The binder covers a largely helical surface of a nitroreductase domain-containing protein, where arginines and lysines surround a small patch of glycine and tyrosine, with acidic and hydrophobic loop residues alongside. It is a 92-residue minibinder that meets this surface mainly through its first two helices. All structures here are models, and every effect on binding is computed from them rather than measured.

Target sequence: MLQRRSIRAFLDDPVDRRTLEKICTAARRAPSGANLQPGKFHVLTGTNLDALKTQLTLAHTSGQEIDLEYSYFPEPMPAALKDRQRAAGYALYGAQGIERRDVKGRREQFAQNYLFFNAPVGVVVTIDRNMGKGCFMDMGMAVMTFLLAAEDAGLGATGIGAIANYGAVVHRELVLPEDEMIVCGIALGLPDIAAPINQFWTDRAELAEYSNFYGFNTLEEEEP

Starting binder sequence: MKKIKVNKIDWESQGLEEIYDLLFDVVDQMEWVLYDSEDARAYRRLADLQDKAKERIAKGEKKFDKEDLKEFKELVEDLAENRESMKDFLIL

Here is the predicted structure of the unmutated complex.
Amino acid sequence: MLQRRSIRAFLDDPVDRRTLEKICTAARRAPSGANLQPGKFHVLTGTNLDALKTQLTLAHTSGQEIDLEYSYFPEPMPAALKDRQRAAGYALYGAQGIERRDVKGRREQFAQNYLFFNAPVGVVVTIDRNMGKGCFMDMGMAVMTFLLAAEDAGLGATGIGAIANYGAVVHRELVLPEDEMIVCGIALGLPDIAAPINQFWTDRAELAEYSNFYGFNTLEEEEP
Amino acid sequence: MKKIKVNKIDWESQGLEEIYDLLFDVVDQMEWVLYDSEDARAYRRLADLQDKAKERIAKGEKKFDKEDLKEFKELVEDLAENRESMKDFLIL
């Protein structure tokens, strides 16, 4: 678990359907409130994945207006969270030698999201639009379980938030029911371990910033 | 990161290289704060202006096109006035 990182460069080797079925099965074992097991994994490869990638790339490069599936970011975005987002983005560019002022390089790297980083498998994660924050959190646990199951199977993966920028494209290409909302994508395949984009770790906040402990006595040693 | 005091910009006196640097800083900041379709539209327009400025620099030009400069000025002022995503960077 501590060794898992997002993988954004993949070998061309296909992933067999039985392996993908096992990963999805393992992901469904994630806990959920009232055992509701919200959400779906739409697993694509081959010509179906190629078609989706083509249409997402066309939407992006033609300047199609972004149509967000949901509001991911708080409004206003706190400065500390903006700093984390920028730090993570510049770390990704830095790992590949893409300098801050290399606008073309940065745009090309961002566009890889719509190509699923050229992975042989792409996954679109959806949830019922009527489900609230609790089910959305449960879907997050299922996605994390998916990623861990993929690593256990010897595969690499990364989540892709940018897919939600073009929800209408994804809906049309997958013929999704209207009541499904796009949560994220997942790129999946055998990792290209040597690729520079796979050779870094993102920073994490210090313990005190995100954890509080109550009921511990640090100043008194006399109390049994 | 440097904040930009929008009311202190002397738009008419700046050369093309200075305008490009300003465009870069605004676009660079917007890239991280695309919170809705209005922000995304403003980003796209600013990115197009950035590309135009870079092309004109490569041609050896010293001043940005007056109409493009007007569009850039209007975008910056609108972002500073109306977009929470940019108000901590673009200061009125």

At the start, binder helix 1 lays W32 against target Q85, R86, G89, Y90 and Y93, while its acidic residues pair with target R100, R101 and R106. Helix 2 reaches from target E65 and I66 to V103 and R107. Each variant is made from, and compared with, the incumbent, the best design so far.

## Variant 1: R44->D

Binder R44, on helix 2, only grazes target G63. With aspartate in its place, the variant scores above the starting design and becomes the incumbent.

D44 forms a salt bridge with target R107, which gives up its links to binder Q50 and D51 and now lies against binder Y43. Binder V27 and E31 gain packing with target V103 and Y93, respectively, while binder A40 eases away from target I66. The likely benefit is that a poorly engaged positive charge becomes a negative one beside a basic surface.

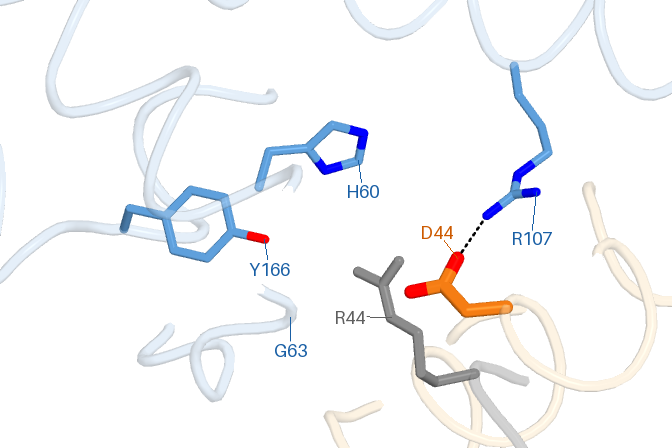
R44->D, with the old side chain in gray, the new one in orange, and target H60, G63, R107 and Y166 in blue. These views use one predicted model apiece and draw its polar contacts as dashes; the text counts only contacts that most of the models share.

## Variant 2: S37->I/D51->W

On binder helix 2, S37 rests against target E65 and hydrogen bonds to the backbone of I66, while D51 is only just in reach of target K104. The pair is disfavored by the calculation.

I37 still meets target E65 but has no hydroxyl for the hydrogen bond, and W51 lies against target K104. The lost polar bond may outweigh the added packing, although neither substitution is tested alone.

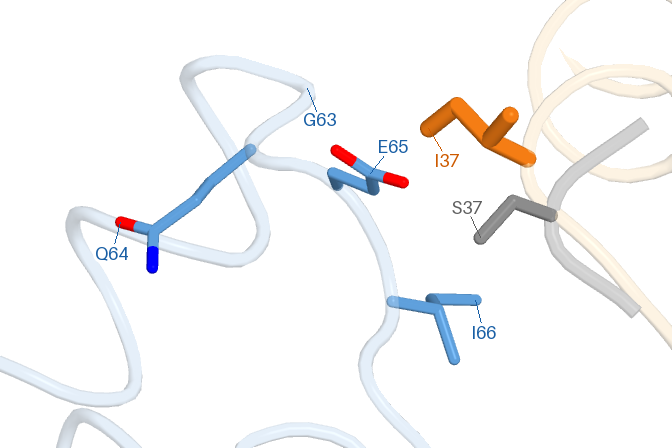
S37->I beside target G63, Q64, E65 and I66.

## Variant 3: E31->F/Y35->G

Binder E31, on helix 1, forms a salt bridge with target R106 and both contacts and hydrogen bonds to Y93. Binder Y35, in the following loop, leans on target E75 in the incumbent. Computed binding goes down when both are replaced.

F31 touches target Y93 and R106 without the polar bonds, and G35 merely brushes target L68. Binder S37 also loses its hydrogen bond, F24 leaves target V103, and binder E38 comes close to the like charge of target E65. Lost charge pairing and a looser loop could each contribute.

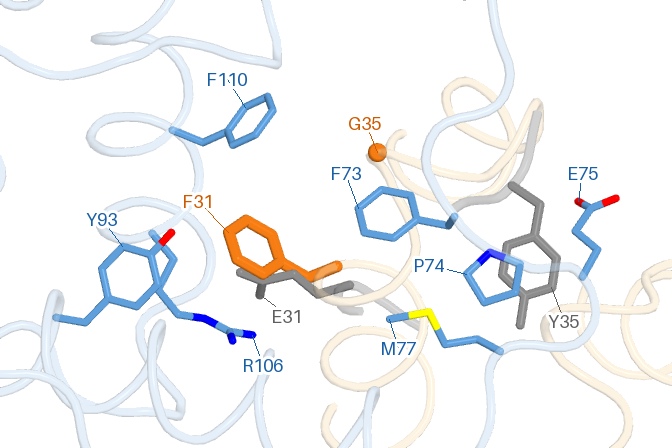
E31->F/Y35->G, with target residues including F73, E75, Y93 and R106.

## Variant 4: D28->M

From binder helix 1, D28 bridges target R100 and R106 and hydrogen bonds to Y90. Methionine here is predicted to be severely damaging.

The variant cannot be placed reliably on the target, so its contacts are unknown. A neutral thioether is no match for a carboxylate between arginines, which suggests that this polar network anchors the helix.

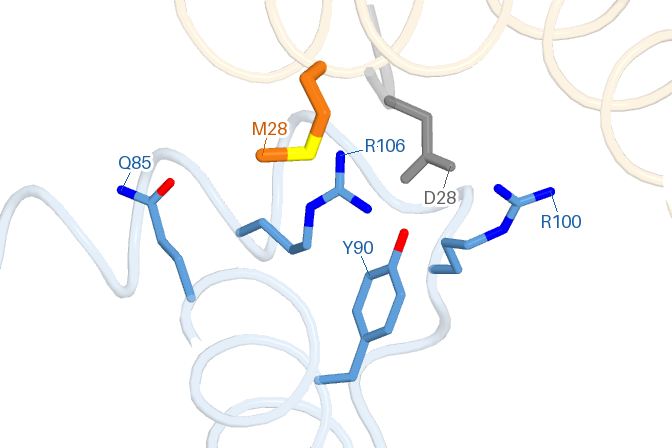
D28->M among target Q85, Y90, R100 and R106.

## Variant 5: Q29->Y

Binder Q29, on helix 1, makes only glancing contact with target K82 and R86. The tyrosine variant scores far below the incumbent.

No dependable bound arrangement emerges, and the sparse contacts of Q29 do not explain so large a drop. One possibility is that a rigid ring crowds the edge of the interface.

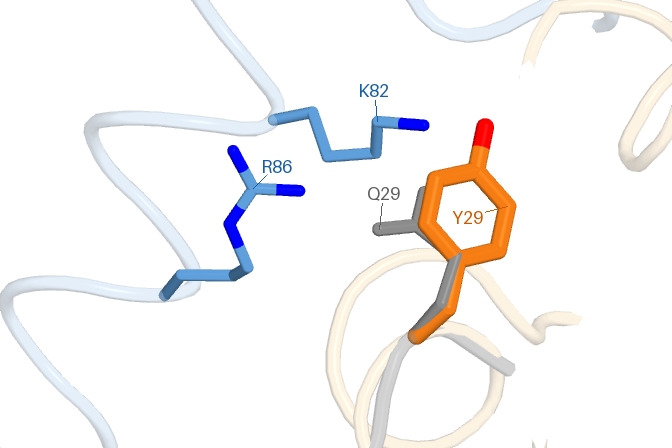
Q29->Y laid onto the incumbent's pose, near target K82 and R86.

## Variant 6: W32->Y

Binder W32 spreads across target Q85, R86, G89, Y90 and Y93 and hydrogen bonds to Y90. Tyrosine makes this a poorer predicted binder.

Y32 keeps contact only with target Q85 and R86. Because target G89 has no side chain, it leaves a shallow hollow suited to a flat ring. Tyrosine no longer covers that hollow, perhaps because its hydroxyl is hard to accommodate there.

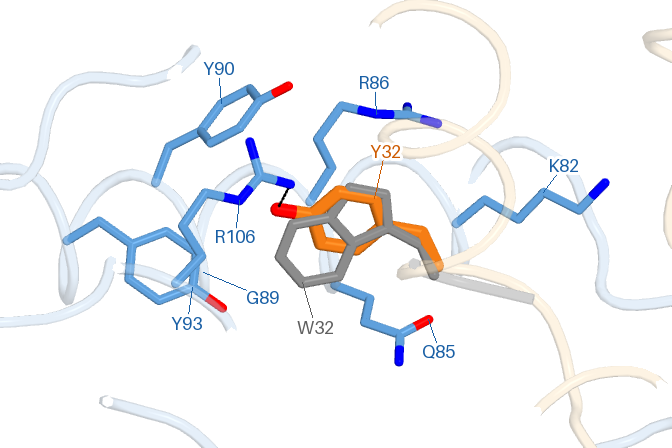
W32->Y, with target residues including Q85, R86, G89, Y90 and Y93.

## Variant 7: A47->S

The methyl group of binder A47, on helix 2, sits against target R107. Serine is strongly disfavored by the calculation.

The modeled complex is too uncertain to read contacts from. A hydroxyl might be costly to bury here, and serine supports a helix less well than alanine, but the size of the effect is not evident from the original contact.

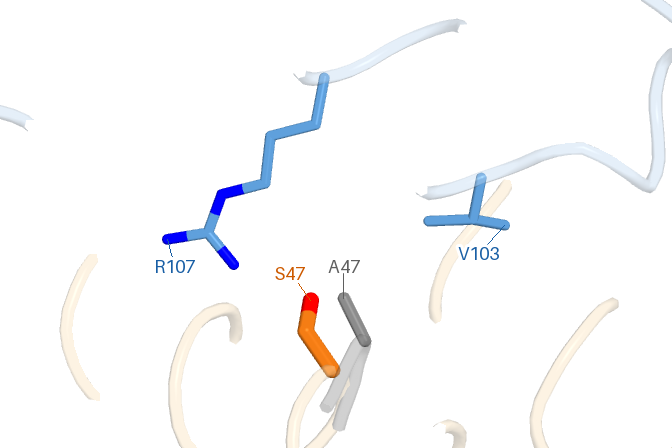
A47->S next to target V103 and R107.

## Variant 8: Y35->R

Binder Y35, the loop residue resting on target E75, is now changed alone. Computed binding goes down sharply.

Arginine might be expected to pair with that glutamate, yet the variant finds no convincing placement. This target loop also carries F73 and M77, so it may suit an aromatic ring better than a charge. That reading is compatible with variant 3, which also removes the ring.

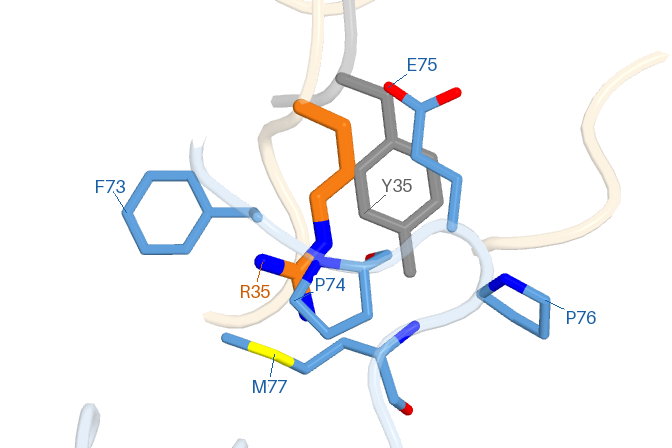
Y35->R laid onto the incumbent's pose, beside target F73, P74, E75, P76 and M77.

## Variant 9: D51->P

Binder D51 lies within helix 2, scarcely touching target K104. With proline, the design is a much poorer predicted binder.

Its position on the target is unresolved. Proline lacks the backbone NH that a helix needs for hydrogen bonding, so distortion of helix 2 is a likelier cause than loss of a marginal contact.

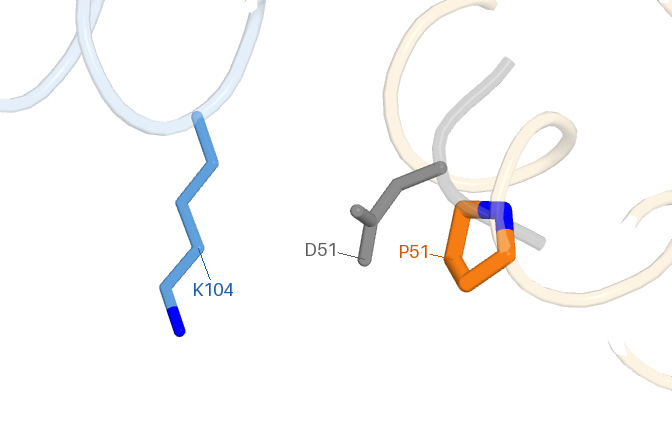
D51->P near target K104.

## Variant 10: A40->R/D51->E

Both binder positions are on helix 2 and lightly engaged, A40 with target I66 and D51 with target K104. Together the substitutions are predicted to be advantageous, and they join D44 in the new incumbent.

R40 now packs against target I66, whereas E51 still only skims K104. The longer reach of arginine is a plausible source of the gain, but glutamate also favors a helix more than aspartate does, and the contributions cannot be separated.

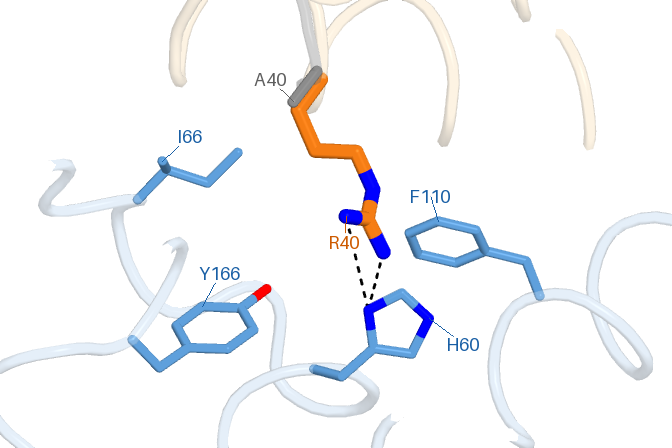
A40->R among target H60, I66, F110 and Y166.

## Variant 11: F24->D

Binder F24, on helix 1, lies against target R100, R101 and V103. Aspartate at this position scores far below the incumbent.

D24 contacts target R101 and forms a salt bridge with it, but the broader packing is gone. Binder D28 also loses its bridge to target R106, Q29 a hydrogen bond to target R86, and E31 its packing with target Y93. Arginines offer flat and aliphatic surfaces as well as charge, and a ring lying across them probably helps to seat the whole helix.

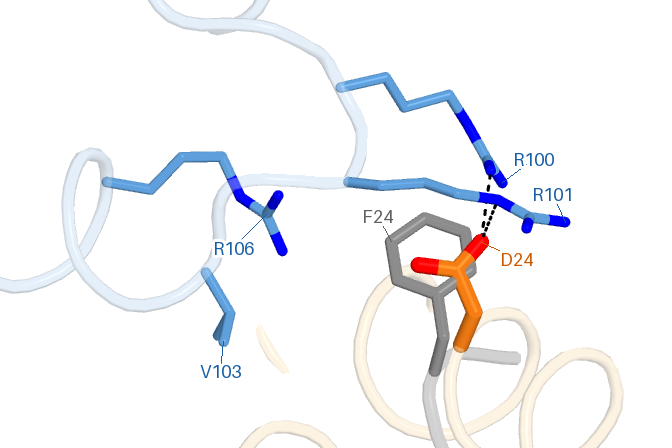
F24->D with target R100, R101, V103 and R106.

## Variant 12: Q50->Y

On helix 2, binder Q50 touches target V103. Computed binding goes up with tyrosine, and Y50 is carried forward in the incumbent.

Y50 keeps the contact with target V103 and hydrogen bonds to the backbone of R101. Binder E51 gains a hydrogen bond to the backbone of target K104, although F24 leaves target V103 and Q29 loses its bond to target R86. Tyrosine seems to fit because its ring covers the valine while its hydroxyl reaches the main chain.

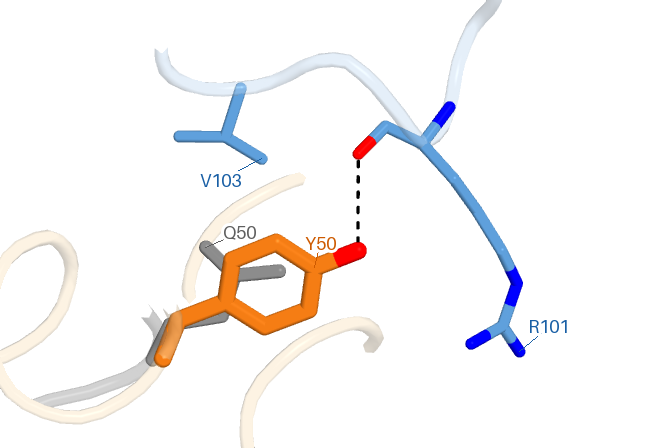
Q50->Y beside target R101 and V103.

## Variant 13: E31->Q/E51->A

Binder E31 engages target Y93 and pairs with R106, and binder E51 bonds to the backbone of target K104. Neutralizing both is predicted to be highly damaging.

Q31 hydrogen bonds to target Y93 and R106 but forms no salt bridge, and A51 has no lasting target contact. Binder F24 regains target V103, while D28 loses packing with target R100. Hydrogen bonds alone may not replace negative charge on this basic surface. Variant 3 also points toward E31, but neither variant isolates it.

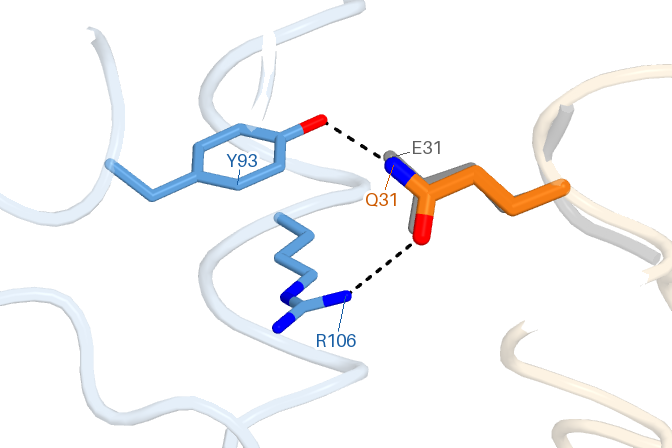
E31->Q with target Y93 and R106.

## Variant 14: W32->F/K66->E

Binder W32 covers the patch around target G89, while binder K66, on helix 3, has no persistent target contact. The pair is predicted to be tolerated, scoring about level with the incumbent, which stays in place.

F32 lies against target Q85, R86, G89 and Y90, and its backbone hydrogen bonds to Q85. E66 stays out of contact. The Y93 packing and Y90 hydrogen bond of the indole disappear, as do binder D28's packing with target R100 and binder R41's bridge to target E65. Unlike tyrosine, phenylalanine still covers target G89 and Y90, which may be what matters, though compensation by the charge of E66 cannot be excluded.

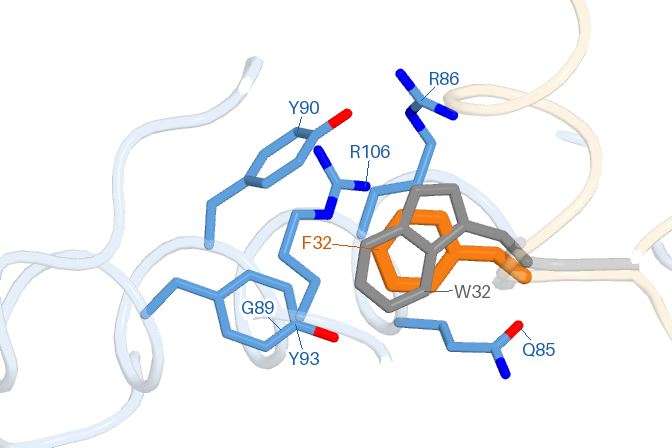
W32->F against target Q85, R86, G89, Y90, Y93 and R106.

## Variant 15: Y20->F/F24->D

On binder helix 1, Y20 grazes target R101, and F24 rests on target R100 and R101. The calculation strongly disfavors this combination.

F20 packs against target R101, and D24 forms salt bridges with R100 and R101. Other contacts appear, including a bridge from binder D28 to target R86, but D28 loses target R106 and binder W32 loses its hydrogen bond to target Y90. As in variant 11, new charge pairs apparently fail to make up for the missing ring and the disturbed network nearby.

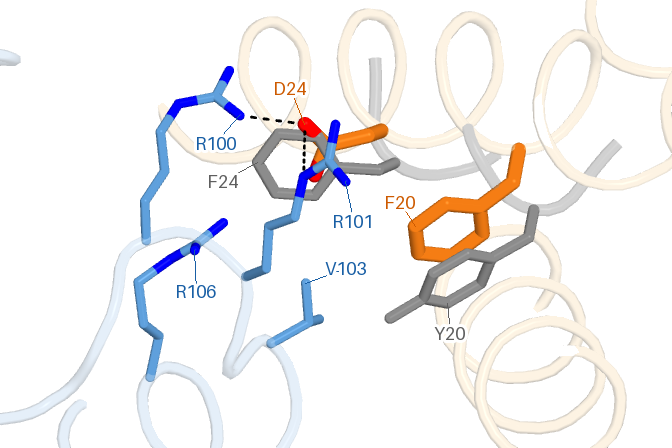
Y20->F/F24->D with target R100, R101, V103 and R106.

## What the target wants

The best design is variant 12, which carries A40->R/R44->D/Q50->Y/D51->E. It scores far above the start, and its interface is predicted with confidence.

Final binder sequence: MKKIKVNKIDWESQGLEEIYDLLFDVVDQMEWVLYDSEDRRAYDRLADLYEKAKERIAKGEKKFDKEDLKEFKELVEDLAENRESMKDFLIL

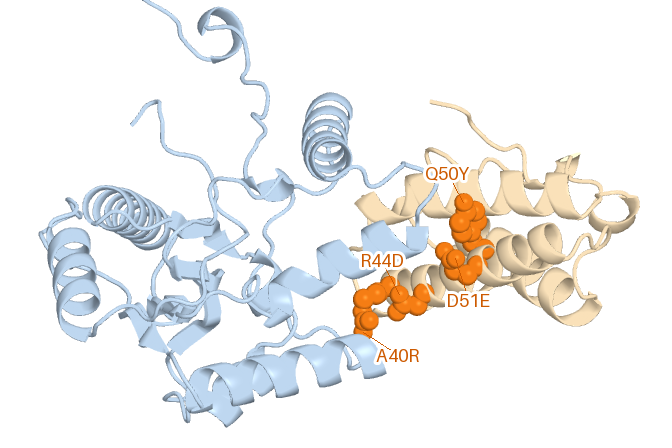
The whole final complex, with the target in pale blue, the binder in pale orange, and side chains that differ from the start as orange spheres.

The predictions favor acids placed precisely among aromatic side chains. On binder helix 1, that means F24 across target R100 and R101, a carboxylate at 28 linking target Y90, R100 and R106, and probably another at 31 for target Y93 and R106. Binder position 32 calls for a ring that covers target G89 and Y90, either tryptophan or, on the evidence of a paired substitution, phenylalanine. In the binder loop, tyrosine is preferred at 35, near target F73 and E75.

On binder helix 2, the predictions favor aspartate at 44 and a small nonpolar alanine at 47, both against target R107, and tyrosine at 50 for target V103 and the R101 backbone. Binder R40 and E51 are favored as a pair, and the hydroxyl of S37 appears worth keeping.

The calculations argue against trading the ring at binder position 24 or 35 for a charge, even a complementary one, and against stripping the central acids. They also disfavor tyrosine at 29 or 32, serine at 47 and proline at 51. Even a position that hardly meets the target can carry a large predicted cost when changed.